Researcher: The target is the MyTH4 domain of the uncharacterized Drosophila melanogaster protein CG43867: HTKDTITAPLSSMHTETMQPEAIKLFKSIQLFMSVAVNQPGIDYHVVLAQNALQHALDMPELQTEMICILIKQTSRHLGQKLSVGVQVNKKLGKQTRQLLLCATQSLFTCDTQQAGHAQANGSSPTSIQAPSATPIIDCKSNPPVYSFVQGWQLLALAVSLFVPRSSRLLWYLKLHLSRNADTKTETGKYAAYCERALERTLKNGGRETKPSRMEVLSIL

The starting nanobody, numbered sequentially along its chain, is: EVQLVESGGGLVQPGGSLRLSCAASGFSIDYYAMSWVRQAPGKGLEWIGVIDIFGDTYYNPSLKSLVTISRDNSKNTLYLQMNSLRAEDTATYYCARPRRLFAPYGNLDFDIWGQGTTVTVSS

Folding the sequences together gives this model.
């Protein structure tokens, strides 16, 4: 990003190509986090993780995006702050606003559309409810614990394969992991594992292929 | 190639001690939970214990005073120290890698097994 003429035309074309792919990646991460992992359906999550990770391996520009998304998805105050932040951050760029809006909806935080909706208390189905709706998650609160854990699981897989190319993002990632690495909690164990996996990836280099089914299962 | 190879089994007298080794290749044991299980002749699998990636150990309560699990990450080797052995401890002993990184207590869901080493406790 040093020359206007070359950067502007190539950036426009590159950005247009990358936007659909970044949206696909974000949606696959949201989908991975939207349904709790369970043994009968575990291959659903295995395939989602493998596809998202291979997508980022195939398009290195998405690796930075994936890590940014996963840091945000594993931050304790993300849902609450994003609700407020979306309304306050009118100066944010269009793409950043889109990401914050998607994270606020976190596809699955609106309990008003779910079976717990069977309670009569004003959470009646709306005419625009998606099928099944995302009844697992309350719109007014943090994501369910499993969604938070699954974000950490996917981050653990990602840092085992690649690291951010930006020194600033790498430093921020290390800080995020360090602040969350409390081995007394489930998410803290994943954060501590991420620290070890990141060090291994920095030392040995990244990989070009998605983790095997066995590797994904070890994390889930 | 991911592999676990046990050694150190054999014949031991009652009251004796034995240390089993499990050499791992193709992966680093300090990044996974590692477990010992055993199977007495004609019996089902019995979980002995696990060492997690942070070095904490958890044991079957009925075996806790008998066994100690340790590992040497520099040698990529898992150990099972057994003391005060009795005839009922006669079994084939396996090291195994739990499928999950943070395997639950008593877990028998493994993705990699060793070939086993036989321990016979007999006068």
């Amino acid at each position: 990003h040093t020359k206007d003429t070359i950067t502007a035309p190539l950036s426009s074309m590159h950005t247009e190509t990358m936007q659909p792919e970044a949206i696909k990646l974000f949606k696959s991460i949201q989908l991975f986090m939207s349904v709790a992992v369970n043994q009968p359906g575990i291959d659903y999550h295995v395939v989602l993780a493998q596809n998202a990770l291979q997508h980022a391996l195939d398009m290195p520009e998405l690796q930075t995006e994936m890590i940014c998304i996963l840091i945000k998805q594993t931050s304790r105050h993300l849902g609450q702050k994003l609700s407020v932040g979306v309304q306050v951050n009118k100066k944010l760029g269009k793409q950043t606003r889109q990401l914050l809006l998607c994270a606020t909806q976190s596809l699955f935080t609106c309990d008003t559309q779910q079976a717990g909706h069977a309670q009569a208390n004003g959470s009646s189905p709306t005419s625009i409810q998606a099928p099944s709706a995302t009844p697992i998650i309350d719109c007014k609160s943090n994501p369910p614990v499993y969604s938070f854990v699954q974000g950490w699981q996917l981050l653990a897989l990602a840092v085992s394969l690649f690291v951010p190319r930006s020194s600033r993002l790498l430093w921020y990632l290390k800080l995020h992991l360090s602040r969350n690495a409390d081995t007394k909690t489930e998410t803290g164990k994943y954060a501590a594992y991420c620290e070890r996996a990141l060090e291994r990836t920095l030392k040995n280099g990244g990989r070009e292929t998605k983790p095997s089914r066995m590797e994904v299962l070890s994390i889930l | 190639e991911v592999q676990l190879v046990e050694s150190g089994g054999g014949l031991v007298q009652p009251g004796g001690s034995l240390r089993l080794s499990c050499a791992a290749s193709g992966f680093s044991i300090d990044y996974y939970a590692m477990s010992w299980v055993r199977q007495a002749p004609g019996k089902g699998l019995e979980w002995i214990g696990v060492i997690d990636i942070f070095g904490d150990t958890y044991y079957n309560p009925s075996l806790k005073s008998l066994v100690t699990i340790s590992r040497d990450n520099s040698k990529n080797t898992l150990y099972l120290q057994m003391n005060s052995l009795r005839a009922e401890d006669t079994a084939t002993y396996y090291c195994a890698r739990p499928r999950r990184l943070f395997a639950p207590y008593g877990n028998l869901d493994f993705d990699i097994w060793g070939q086993g080493t036989t321990v016979t406790v007999s006068s």

Modeller: All structures and binding changes discussed here are computational predictions, not experimental observations.

Researcher: The first trial is p.Phe54Tyr/p.Asp111Ala. In the binder, Phe54 of CDR2 rests against target Thr183, Lys189 and Ala192, and Asp111 of CDR3 against target Met214. Does this disrupt association?

Modeller: Yes, predicted association is disrupted, and no reliable binding pose emerges. Neither change can be blamed individually. The starting design remains the parent, the best so far on which each trial builds.

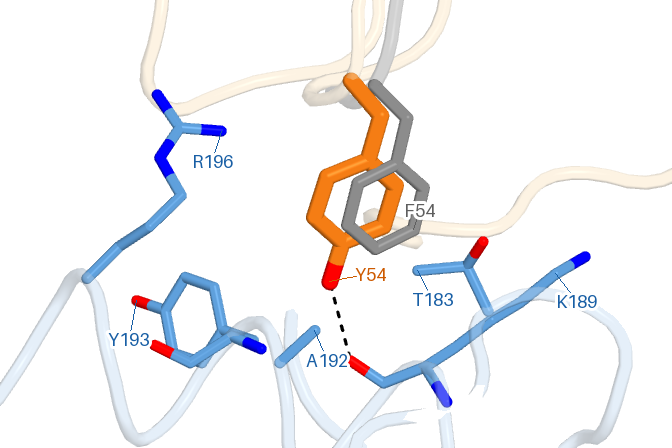
The p.Phe54Tyr change near target Thr183, Lys189 and Ala192, with the old side chain gray, the new one orange and target residues blue. Only one of the repeated predictions is pictured each time, with dashes for its possible hydrogen bonds; the discussion ignores those that don't recur across predictions.

Researcher: Binder Phe102, in CDR3, lies against target Lys189 and Tyr190. Any binding penalty from p.Phe102Tyr?

Modeller: Yes, a penalty is predicted. The variant cannot be placed with confidence, so I can only infer that the added hydroxyl is too polar or bulky for this spot.

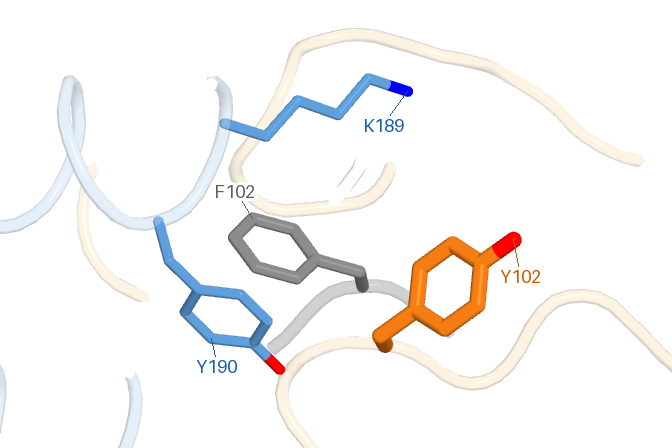
The p.Phe102Tyr change beside target Lys189 and Tyr190.

Researcher: Binder Arg100, in CDR3, leans on target Leu220 and hydrogen-bonds to its backbone. Describe how p.Arg100Ala binds compared with the parent.

Modeller: It is predicted to bind more weakly, with no dependable pose. Alanine has neither arginine's reach nor its side-chain hydrogen-bond donors, which probably costs that attachment.

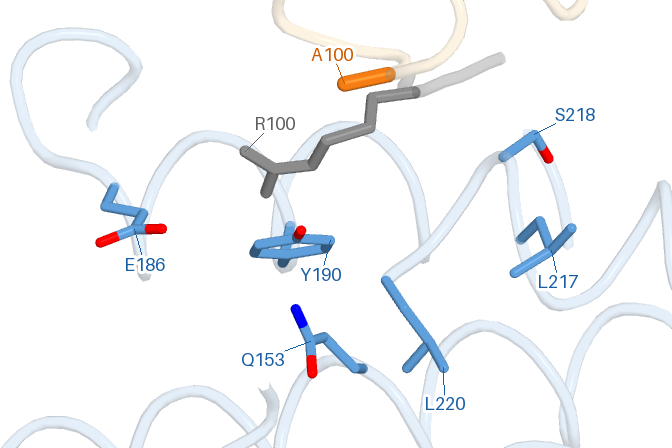
The p.Arg100Ala change with target Glu186, Tyr190 and Leu220.

Researcher: Its CDR3 neighbour Arg99 hydrogen-bonds to the backbone of target Leu217. Rank p.Arg99Ile against the parent: which binds more strongly?

Modeller: The variant appears stronger in the prediction and becomes the parent. Ile99 nestles against target Met214 and Leu217, nonpolar residues that likely suit a hydrocarbon better than a charge. Elsewhere, target Lys189 gains salt bridges with binder Asp52 and Asp56 and a hydrogen bond with binder Tyr58.

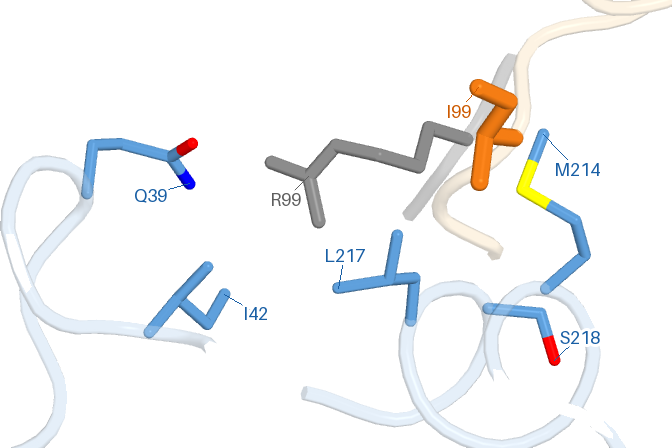
The p.Arg99Ile change near target Gln39, Met214 and Leu217.

Researcher: With binder Ile99 now against target Met214 and Leu217, does p.Ile99Ser disrupt association?

Modeller: Yes, modelled association is disrupted, and the pose is uncertain. Small, polar serine probably cannot cover that patch, which suggests that simply removing arginine is not enough.

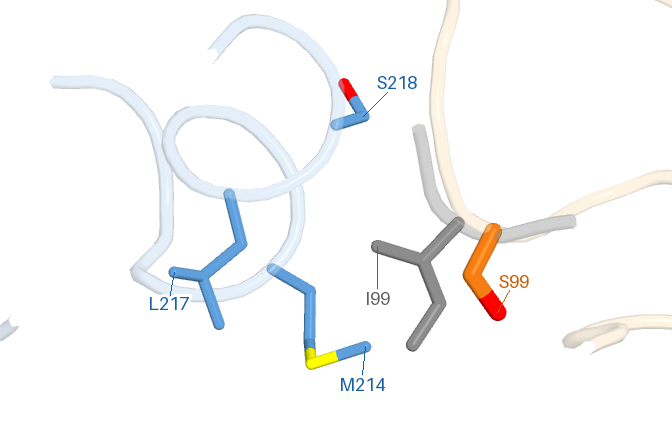
The p.Ile99Ser change beside target Met214, Leu217 and Ser218.

Researcher: In this parent, binder Phe54 touches target Thr183, Lys189, Ala192, Tyr193 and Arg196. Any penalty from p.Phe54Asp?

Modeller: None is predicted, and no bonus either. Asp54 keeps the Thr183 contact and forms salt bridges with target Lys189 and Arg196, so charge pairing may compensate for the lost ring. The parent keeps phenylalanine.

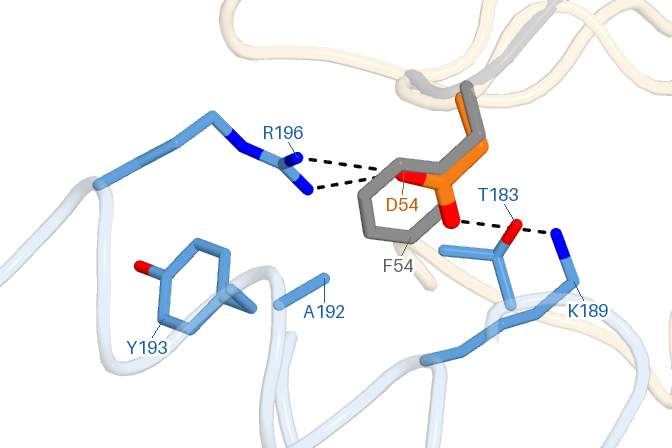
The p.Phe54Asp change among target Thr183, Lys189 and Arg196.

Researcher: Binder Asp52, in CDR2, pairs with target Lys189, which binder Phe54 also touches. How does p.Asp52Phe/p.Phe54Tyr bind compared with the parent?

Modeller: More weakly, by prediction, and without a trustworthy pose. Phenylalanine cannot supply the salt bridge, a plausible cause, but this trial does not separate the two changes.

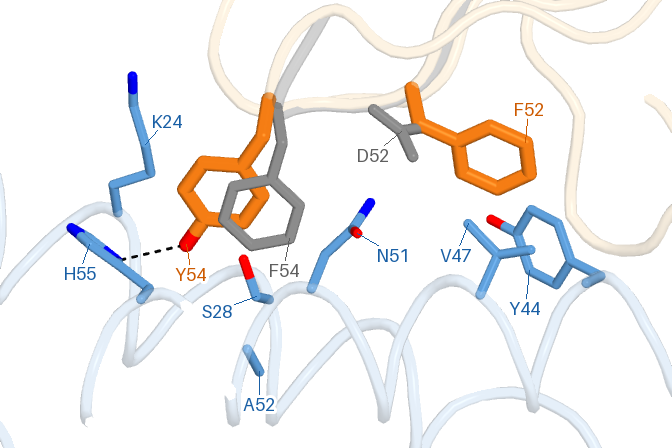
The p.Asp52Phe/p.Phe54Tyr changes, with the old binder laid onto the new pose, near target Lys24, Tyr44 and Asn51.

Researcher: Binder Tyr105, in CDR3, has no consistent target contact. Which binds more strongly, p.Tyr105Arg or the parent?

Modeller: The variant is predicted to be stronger. Arg105 forms a salt bridge with target Glu186, so a long, positive side chain seems to exploit a charge that tyrosine left unused. The parent now carries Ile99 and Arg105.

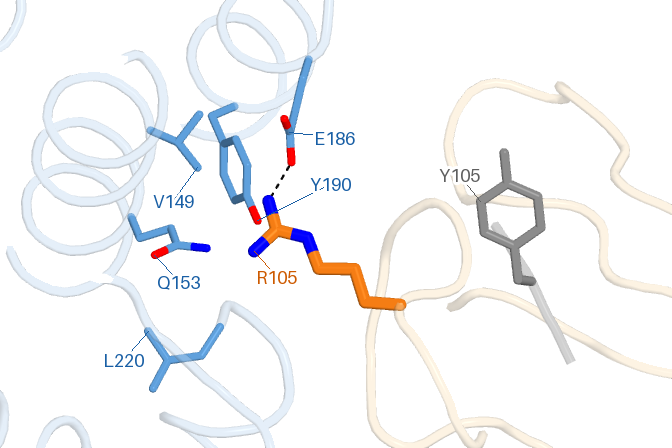
The p.Tyr105Arg change, with the old binder overlaid on the new pose, near target Gln153, Glu186 and Tyr190.

Researcher: Take p.Phe54Tyr/p.Arg105Leu, which alters the ring lying across target Thr183, Lys189, Ala192, Tyr193 and Arg196, and the partner of target Glu186. Any penalty?

Modeller: None is computed, nor any bonus, so the parent stays. Tyr54 keeps most of the packing and hydrogen-bonds to the target backbone at Lys189 and Tyr193, while binder Asp30 gains a salt bridge to target Arg196. Leu105 finds no lasting partner, and binder Asp52, Asp56 and Tyr58 lose their bonds to Lys189. Gains and losses may cancel.

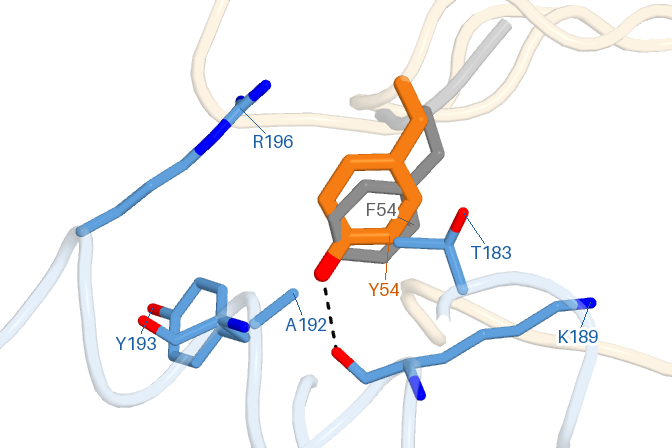
The p.Phe54Tyr change with target Lys189, Tyr193 and Arg196.

Researcher: Binder Ile99 covers target Met214 and Leu217, and binder Arg105 pairs with target Glu186. How does p.Ile99Gln/p.Arg105Val bind by comparison?

Modeller: It is expected to bind more weakly than the parent. Gln99 touches the same residues but is more polar, and Val105 makes no stable contact. Binder Asp56 also loses its bridge to target Lys189, and binder Arg71 approaches the similarly charged target Arg196. Either change could be responsible.

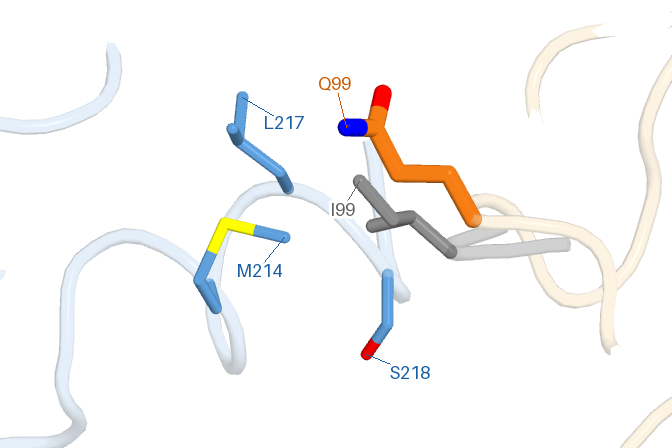
The p.Ile99Gln change beside target Met214, Leu217 and Ser218.

Researcher: The change p.Ile99Arg restores the original residue at the contact with target Met214 and Leu217. Rank it against the parent.

Modeller: The parent is predicted to bind far more strongly. Arg99 hydrogen-bonds to target Gln39 instead of covering the patch, while binder Asp52 loses its salt bridge and binder Phe54 some packing. This supports a preference for a nonpolar residue at position 99.

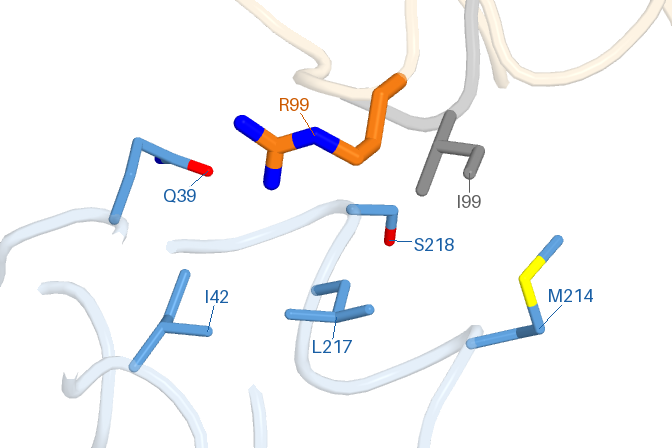
The p.Ile99Arg change near target Gln39, Met214 and Leu217.

Researcher: Binder Asp30, in CDR1, only grazes target Arg196. Does p.Asp30Gln disrupt association?

Modeller: No, predicted association is essentially unaffected. Gln30 is just as peripheral, which may explain the tolerance. New bonds from binder Arg100 to target Glu186 and binder Asn107 to target Gln39 bring no clear benefit, and the change is not kept.

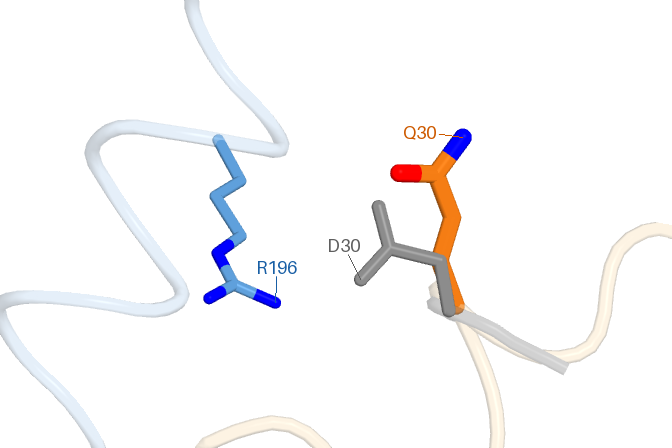
The p.Asp30Gln change beside target Arg196.

Researcher: Binder Phe102 now sits against target Lys189, Tyr190 and Tyr193. Any penalty from p.Phe102Asn?

Modeller: Yes, a large predicted penalty, with no convincing pose. A short, polar amide is probably a poor substitute for a hydrophobic ring among those tyrosines and the lysine's hydrocarbon stem.

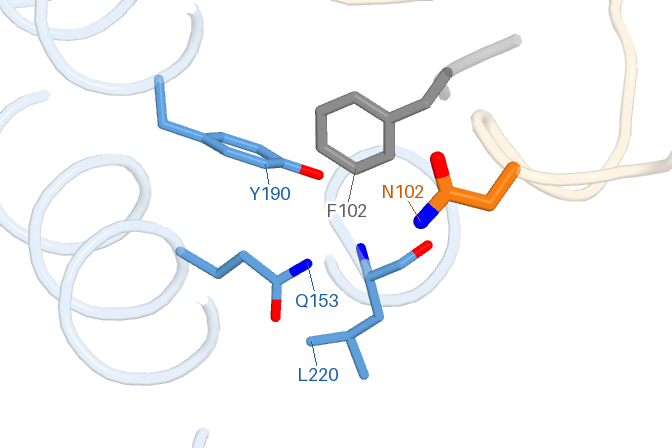
The p.Phe102Asn change, with the old binder laid onto the new pose, near target Gln153, Tyr190 and Leu220.

Researcher: Binder Tyr31, in CDR1, brushes target Arg200, while Leu108, in CDR3, has no persistent target contact. Describe how p.Tyr31Asp/p.Leu108Tyr binds relative to the parent.

Modeller: It is predicted to bind more tightly, and both changes join the parent. Asp31 still only brushes Arg200 and Tyr108 has no regular partner, so the contacts do not explain the gain. Attraction between Asp31 and the target's arginines is possible, but neither change can take the credit alone.

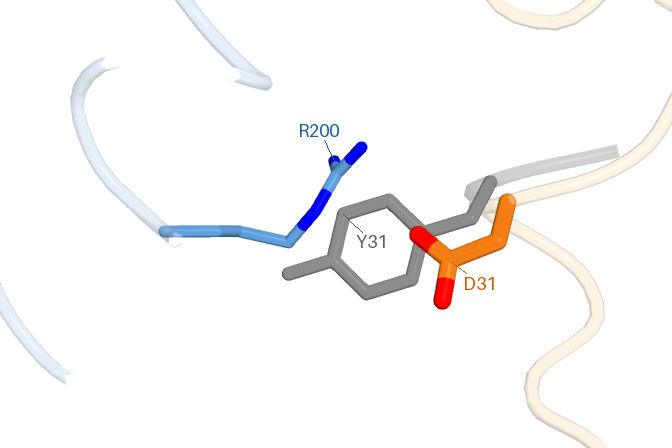
The p.Tyr31Asp change beside target Arg200.

Researcher: Binder Asp56, in CDR2, forms a salt bridge with target Lys189. Which is stronger, p.Asp56Thr or the parent?

Modeller: Neither; they look equivalent in the prediction, and Asp56 stays. Thr56 hydrogen-bonds to the same lysine, so a neutral polar partner may suffice. Other contacts trade places, with binder Asp31 gaining a salt bridge to target Arg196 as binder Ile53 and Phe54 lose contacts there.

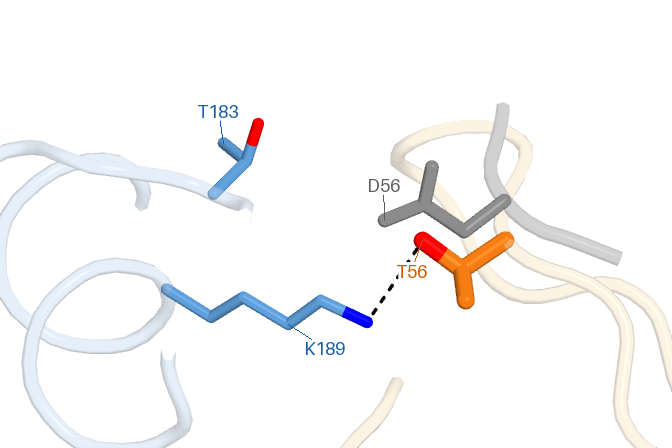
The p.Asp56Thr change with target Thr183 and Lys189.

Researcher: Back at the binder's contact with target Lys189, Tyr190 and Tyr193, does p.Phe102Ile disrupt association?

Modeller: No, computed association is about the same. The pose shifts, but Ile102 touches the same residues. Given the tyrosine and asparagine results, nonpolar bulk seems to matter more than aromaticity. The parent retains Phe102.

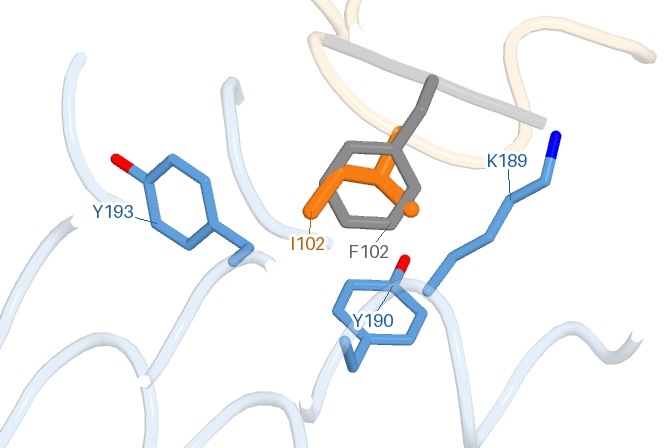
The p.Phe102Ile change among target Lys189, Tyr190 and Tyr193.

Researcher: Binder Ile53, in CDR2, presses on target Tyr193 and makes a backbone hydrogen bond to target Arg196. Any penalty from p.Ile53Ser?

Modeller: Yes, the prediction shows a penalty. Ser53 keeps the backbone bond but loses the Tyr193 contact, and binder Phe102 slips off target Lys189. New contacts elsewhere apparently cannot replace the hydrophobic packing.

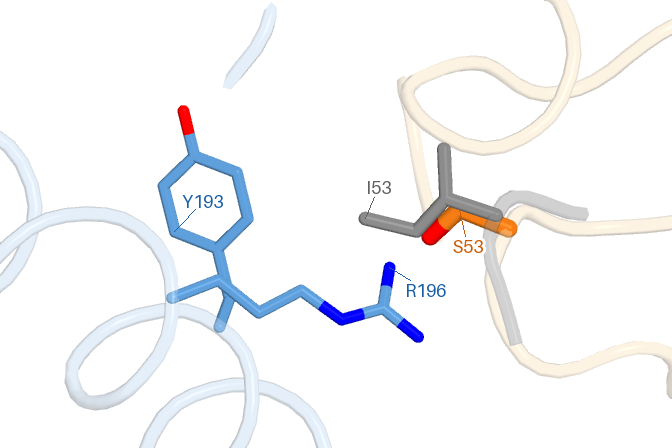
The p.Ile53Ser change beside target Tyr193 and Arg196.

Researcher: Binder Ile99 lies on target Met214 and Leu217, and binder Asp111 just skims Met214. How does p.Ile99Arg/p.Asp111Ala bind compared with the parent?

Modeller: It is predicted to bind more weakly. In a shifted pose, Arg99 touches Leu217 and bonds to its backbone but no longer covers Met214, while Ala111 stays marginal. Losing isoleucine is the likely cause, given the earlier reversal, though alanine's share is unknown.

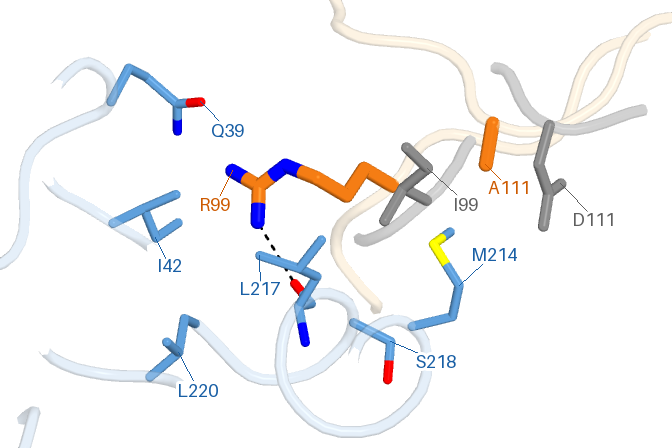
The p.Ile99Arg/p.Asp111Ala changes near target Gln39, Met214 and Leu217.

Researcher: Which design is best overall?

Modeller: The one carrying p.Tyr31Asp/p.Arg99Ile/p.Tyr105Arg/p.Leu108Tyr. It is predicted to bind far better than the starting nanobody, with moderate confidence in its interface. Its sequence is: EVQLVESGGGLVQPGGSLRLSCAASGFSIDDYAMSWVRQAPGKGLEWIGVIDIFGDTYYNPSLKSLVTISRDNSKNTLYLQMNSLRAEDTATYYCARPIRLFAPRGNYDFDIWGQGTTVTVSS

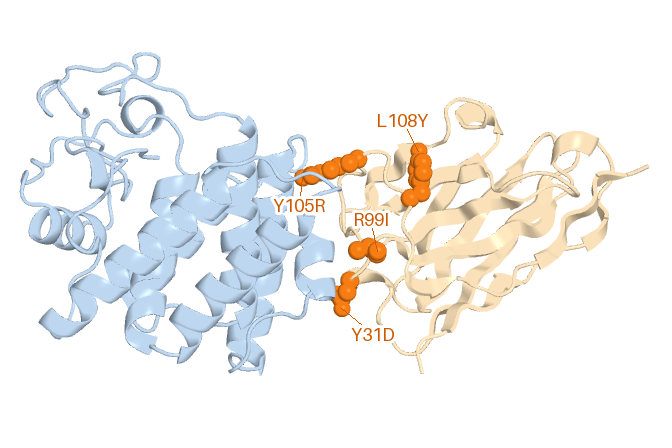
The whole final complex, with the target pale blue, the binder pale orange and side chains that differ from the start as orange spheres.

Researcher: What does this target want from a binder?

Modeller: The predictions favor hydrophobic contacts bordered by polar bonds. In CDR3, that means isoleucine at 99 against target Met214 and Leu217, and phenylalanine or isoleucine at 102 against target Lys189, Tyr190 and Tyr193. Between them, binder Arg100 hydrogen-bonds to target Tyr190 and the Leu220 backbone. Binder Leu101 meets target Tyr193 and Ser218, although no trial varies it.

In CDR2, they favor nonpolar Ile53 on target Tyr193, with binder Asp52, Asp56 and Tyr58 offering acidic or polar groups to target Lys189. There is some freedom here, since binder position 54 accepts phenylalanine or aspartate, and 56 accepts threonine.

Binder Arg105 is favored over tyrosine, though its bridge to target Glu186 is not among the final design's steady contacts. Binder Asp31 and Tyr108 are supported only as a pair. Above all, the predictions argue against arginine or serine at binder position 99, asparagine or tyrosine at 102, and trimming Ile53 or Arg100 to a small side chain.